# Shaping a minibinder against an AAA domain-containing protein

The starting design is a helical minibinder of 78 residues. Its helix 3 lies across target residues Tyr116, Val140, Val174, Ile179 and Leu182. Helix 4 meets a polar patch around target Glu112, helix 2 reaches target Glu177, and the loop carrying binder Glu59 rests on target Ala139 and Val140. The target is a betaproteobacterial AAA domain-containing protein, possibly just one domain of it.

Target sequence: MQTRKTQKSPKTKIIVVINQKGGPGKTTLSFHLAHAGLENEHSKVLCLDLDSQGTLSQYLTDDLDVISVTQGGVGDLFEGATPQPQKTTHPQIDLLHGHRELDRYDADQTAEERAYSTEMPDLLRGLGYDYIIIDTPPAVGLRHLSPLFWADIVVIPLEPAMSGISGFQNVLQVVDESISALNPKLKWVGVMNRANMRVKSQREKDTWMRKNYGNKILATLSTRTAVAEAMEESPARPVWSHRGAPKELRDQWRQVCAEIVCK

Starting binder: MSSAEKVAKEIRELRASGVSDKEFVKELKKIAKRYRNGKSPRKQLIGVPILMGKALSGEDITDDEIERVAEYIASRRD

All structures and outcomes here are computed predictions, not assay measurements. Each design changes the best binder so far, called the incumbent, and is compared with it.

## Helix 4 and the ends of helix 3

Binder Arg68 forms a salt bridge with target Glu112 and contacts target Asp106 and Ala107, while binder Glu71 hydrogen-bonds to target Gln109. How would affinity compare after R68Y/E71S?

Predicted affinity is far lower. Tyr68 hydrogen-bonds to target Glu112 but has no charge to pair with it, and Ser71 makes no steady contact. Losing the salt bridge is a plausible cause.

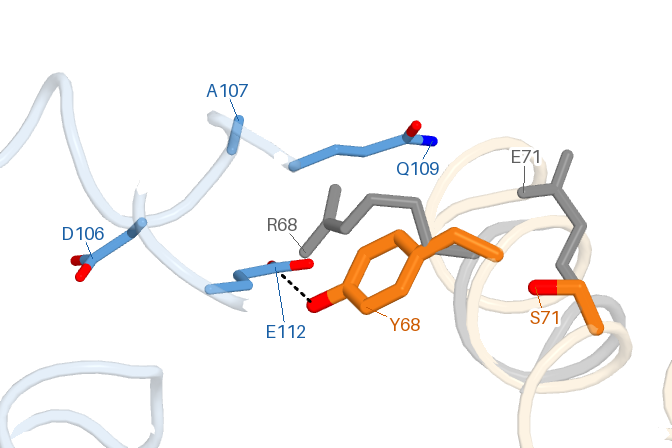
R68Y/E71S beside target Asp106, Ala107, Gln109 and Glu112, with old side chains gray, new ones orange and target residues blue. These views use one predicted model apiece and draw its polar contacts as dashes; the text follows the consensus of the predictions, so the two can differ.

In helix 3, binder Arg42 hydrogen-bonds to target Tyr116's backbone and lies against target Thr118 and Leu182. Binder Ile46 rests on that tyrosine, and Ser57 grazes the target. What is the verdict on R42K/I46L/S57E?

It is predicted to be highly detrimental. Leu46 keeps its contact and Glu57 gains a hydrogen bond to target Asn170, but Lys42 retains only target Leu182. Lysine may be unable to replace arginine's broad hydrogen-bonding tip.

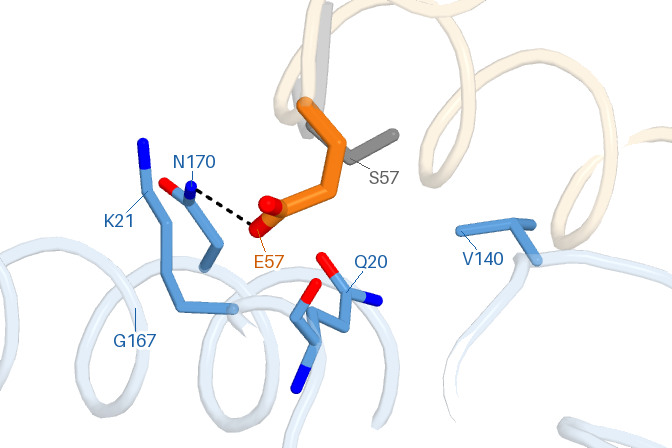
S57E with target Gln20, Lys21, Val140, Gly167 and Asn170.

Binder Lys54 leans on target Val140, and Arg68 pairs with target Glu112. Would K54Q/R68Q be worth keeping?

No, modelled binding declines sharply. Gln54 adds a hydrogen bond to target Val140's backbone, but binder Glu59 loses its own, and Gln68 only brushes target Glu112. Either disturbance could matter.

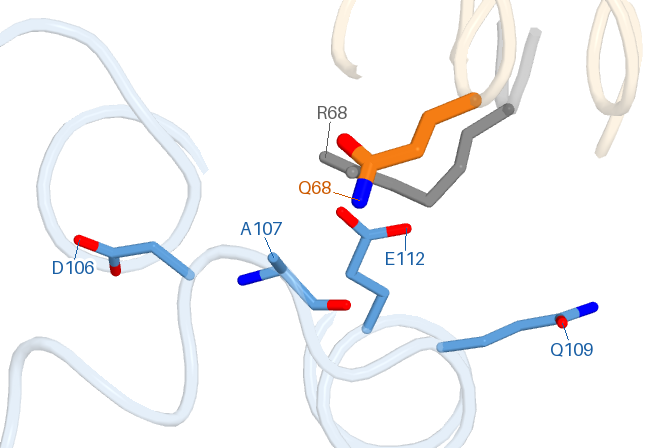
R68Q with target Asp106, Ala107, Gln109 and Glu112.

## The middle of helix 3, and helix 2

Binder Ser40, in a loop, has no steady target contact, while Gly53 and Ser57 skim target Gln20 and Val140. Is S40D/G53A/S57A predicted to improve on the incumbent?

No, it is a step backward. Ala53 reaches target Leu145, Ala57 meets target Gln20, and Asp40 stays unengaged. These contacts do not explain the loss.

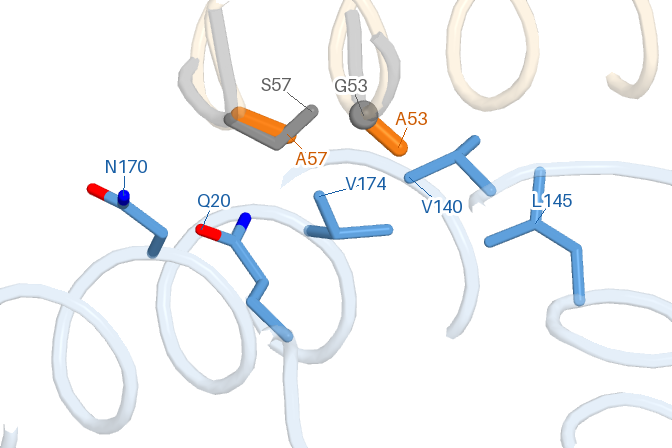
G53A/S57A with target Gln20, Val140, Leu145, Asn170 and Val174.

Binder Pro49 sits against target Ser178 and Ile179, and Ser57 makes only glancing contacts. Does P49A/S57A compromise binding?

No, it is a predicted improvement and becomes the incumbent. Both alanines touch the target lightly, and binder Ile46 now reaches target Phe149. Proline lacks the backbone NH that helices use for hydrogen bonding, so replacing it may let helix 3 settle better. The gain comes despite losing binder Lys43's salt bridge and the hydrogen bonds to target Asp106 and Gln109.

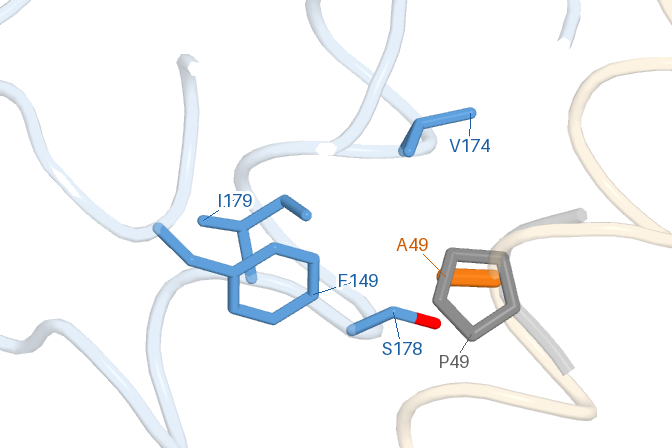
P49A with target Phe149, Val174, Ser178 and Ile179.

In helix 2, binder Lys22 has no steady partner and Lys29 forms a salt bridge with target Glu177. Binder Met52 lies on target Gln173, Val174 and Glu177. What is the likely effect of K22Q/K29F/M52Q?

A gain in binding is predicted, and these changes join P49A/S57A in the incumbent. Gln22 hydrogen-bonds to target Gln173, Phe29 rests against target Glu177, and Gln52 hydrogen-bonds to target Glu177 and Ser178. Binder Ile46 also reaches target Leu182. Amides seem to suit this polar helix face, though no single change can take the credit.

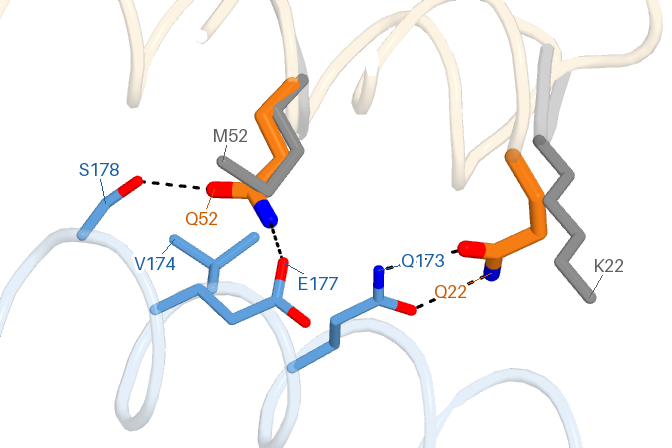
M52Q/K22Q with target Gln173, Val174, Glu177 and Ser178.

Binder Leu45 contacts target Leu182, Ile50 contacts target Tyr116 and Leu145, and Gly53 lies near target Val140. How would affinity compare with L45T/I50M/G53T?

Predicted affinity is roughly unchanged, so the incumbent stays. Thr45 keeps its partner, Met50 makes only faint contact, and Thr53 settles against target Val140. Gains and losses may cancel. The tolerated threonine also argues against simple crowding by Ala53 earlier.

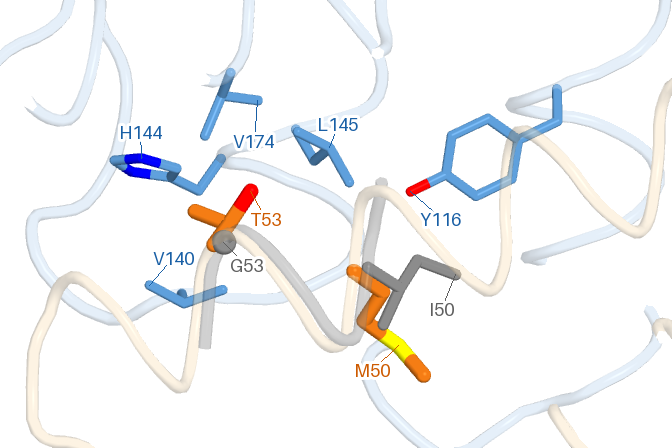
I50M/G53T with target Tyr116, Val140, His144, Leu145 and Val174.

## The Glu59 loop and the hydrophobic patch

Binder Glu59 covers target Ala139 and Val140 and hydrogen-bonds to the latter's backbone, while binder Glu71 now just grazes target Gln109. What is the verdict on E59D/E71V?

It is computed to be very detrimental, and the binder cannot be placed reliably. Aspartate, one carbon shorter, may miss the backbone, and valine is a poorer helix former than glutamate.

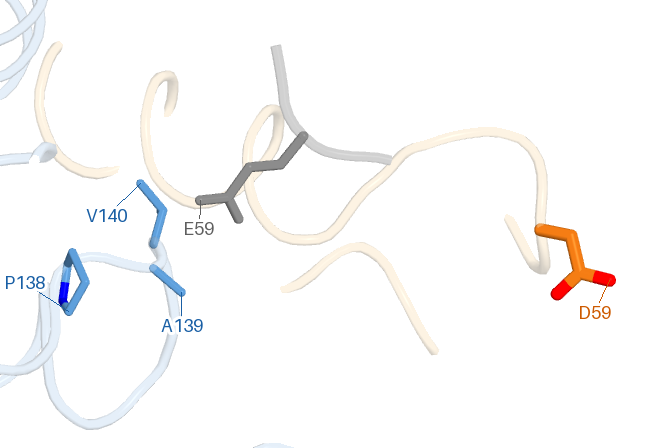
E59D, laid onto the earlier design's pose, with target Pro138, Ala139 and Val140.

Binder Lys54 and Glu59 both hydrogen-bond to target Val140's backbone in the incumbent, and Arg42 to target Tyr116's. Would R42K/K54A/E59Q be worth adopting?

No, predicted binding falls steeply, with no trustworthy binding position. Alanine cannot make a side-chain hydrogen bond and glutamine drops the charge, so the Val140 site may weaken along with the Tyr116 site.

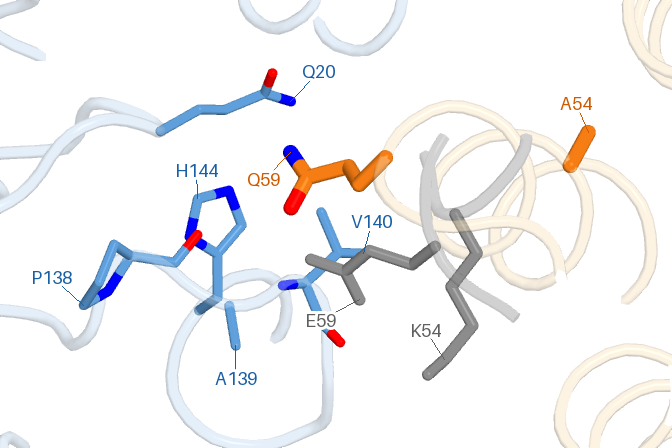
E59Q/K54A, laid onto the earlier design's pose, with target Gln20, Pro138, Ala139, Val140 and His144.

Binder Ile46 and Ile50 together cover target Tyr116, Leu145, Phe149 and Leu182, and binder Gln52 bonds to target Glu177 and Ser178. Is I46M/I50A/Q52P an improvement?

No, it is a large predicted step backward, and its placement is uncertain. Alanine removes hydrophobic bulk, while proline gives up the amide and probably distorts helix 3.

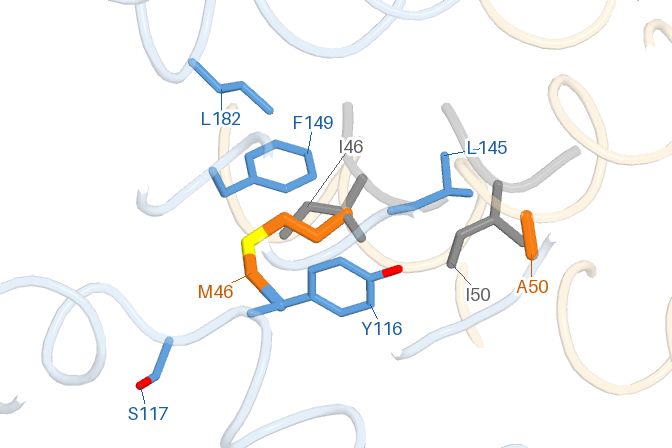
I46M/I50A with target Tyr116, Ser117, Leu145, Phe149 and Leu182.

## The polar rim and helix 3

Binder Gln22 hydrogen-bonds to target Gln173, loop residue Asn37 has no steady partner, and Arg68 pairs with target Glu112. Does Q22E/N37E/R68S compromise binding?

Yes, predicted binding is weaker. Neither glutamate engages the target, Ser68 scarcely reaches target Glu112, and binder Tyr72 loses its hydrogen bond there. All three replacements of Arg68 accompany losses, suggesting its charge matters, although none is tested alone.

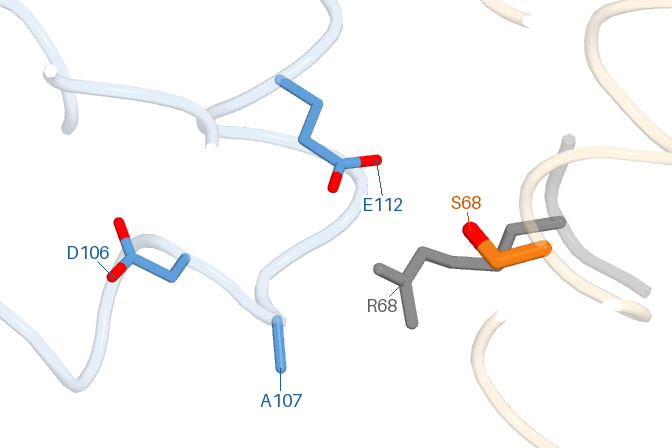
R68S with target Asp106, Ala107 and Glu112.

Binder Gln22 bonds to target Gln173, and Lys54 to target Val140's backbone. What is the likely effect of Q22P/K54I?

A large loss is predicted, with no dependable model of the complex. Neither new side chain can hydrogen-bond, and proline may also disturb helix 2.

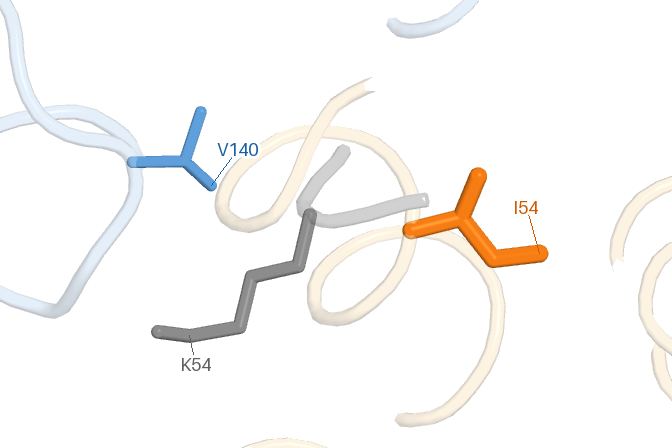
K54I, laid onto the earlier design's pose, with target Val140.

Binder Ala49 lightly touches the hydrophobic patch, Glu71 grazes target Gln109, and Tyr72 hydrogen-bonds to target Glu112. How would affinity compare after A49L/E71D/Y72L?

It is predicted to be lower. Leu49 presses against target Leu145, Phe149, Ser178 and Ile179, but binder Ile46 loses target Leu182 and binder Ile50 loses target Leu145. Asp71 and Leu72 have no steady partners. Leu49 may displace its neighbors, or the loss may come from helix 4.

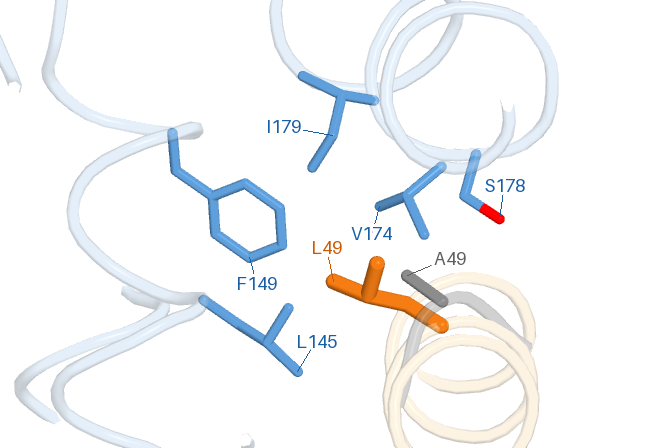
A49L with target Leu145, Phe149, Val174, Ser178 and Ile179.

Binder Arg42 spans target Tyr116, Thr118 and Leu182, while Ala57 sits near target Gln20, Val140 and Asn170. What is the verdict on R42H/A57K?

It is predicted to be strongly detrimental, leaving the binder's position unresolved. Histidine may be too short to reach the backbone, and a long side chain may fit poorly at 57.

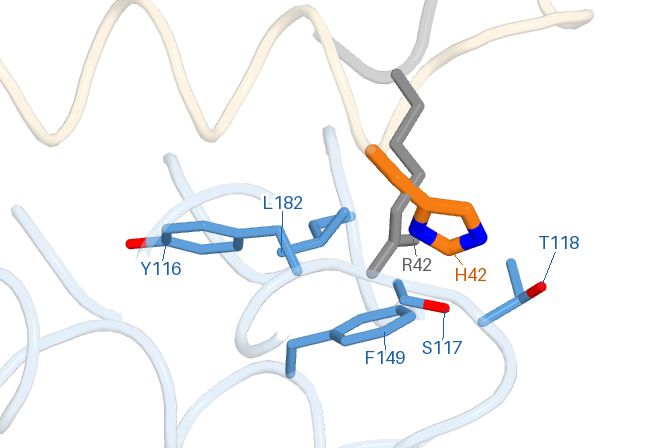
R42H with target Tyr116, Ser117, Thr118, Phe149 and Leu182.

## What this target wants

The best design carries K22Q/K29F/P49A/M52Q/S57A. It is predicted to bind better than the start, with a confidently modelled interface.

Final binder: MSSAEKVAKEIRELRASGVSDQEFVKELFKIAKRYRNGKSPRKQLIGVAILQGKALAGEDITDDEIERVAEYIASRRD

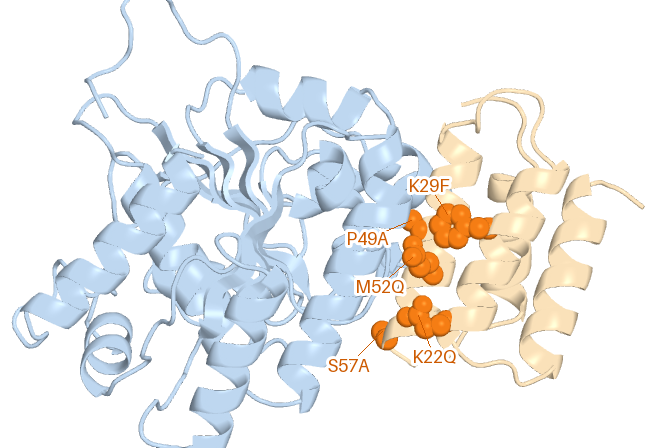
The final complex, with the target pale blue, the binder pale orange and side chains that differ from the start as orange spheres.

Because changes come in groups, each position's role is an inference. The predictions favor a continuous helix 3 with hydrophobic bulk at binder positions 46 and 50, facing target Tyr116, Leu145, Phe149 and Leu182, and small alanines at 49 and 57. Positions 45 and 53 appear more tolerant.

Around that patch, they favor long polar side chains on the binder. Arg42 reaches target Tyr116's backbone, Lys54 and Glu59 reach target Val140's, and Arg68 and Tyr72 hold target Glu112. Gln22 and Gln52 supply amides to the target helix bearing Gln173, Glu177 and Ser178, with Phe29 alongside and Leu56 against target Asn170.

The predictions discourage prolines within the contacting helices, replacing either arginine, and even conservative swaps at Glu59. New contacts elsewhere do not appear to make up for losing these polar anchors.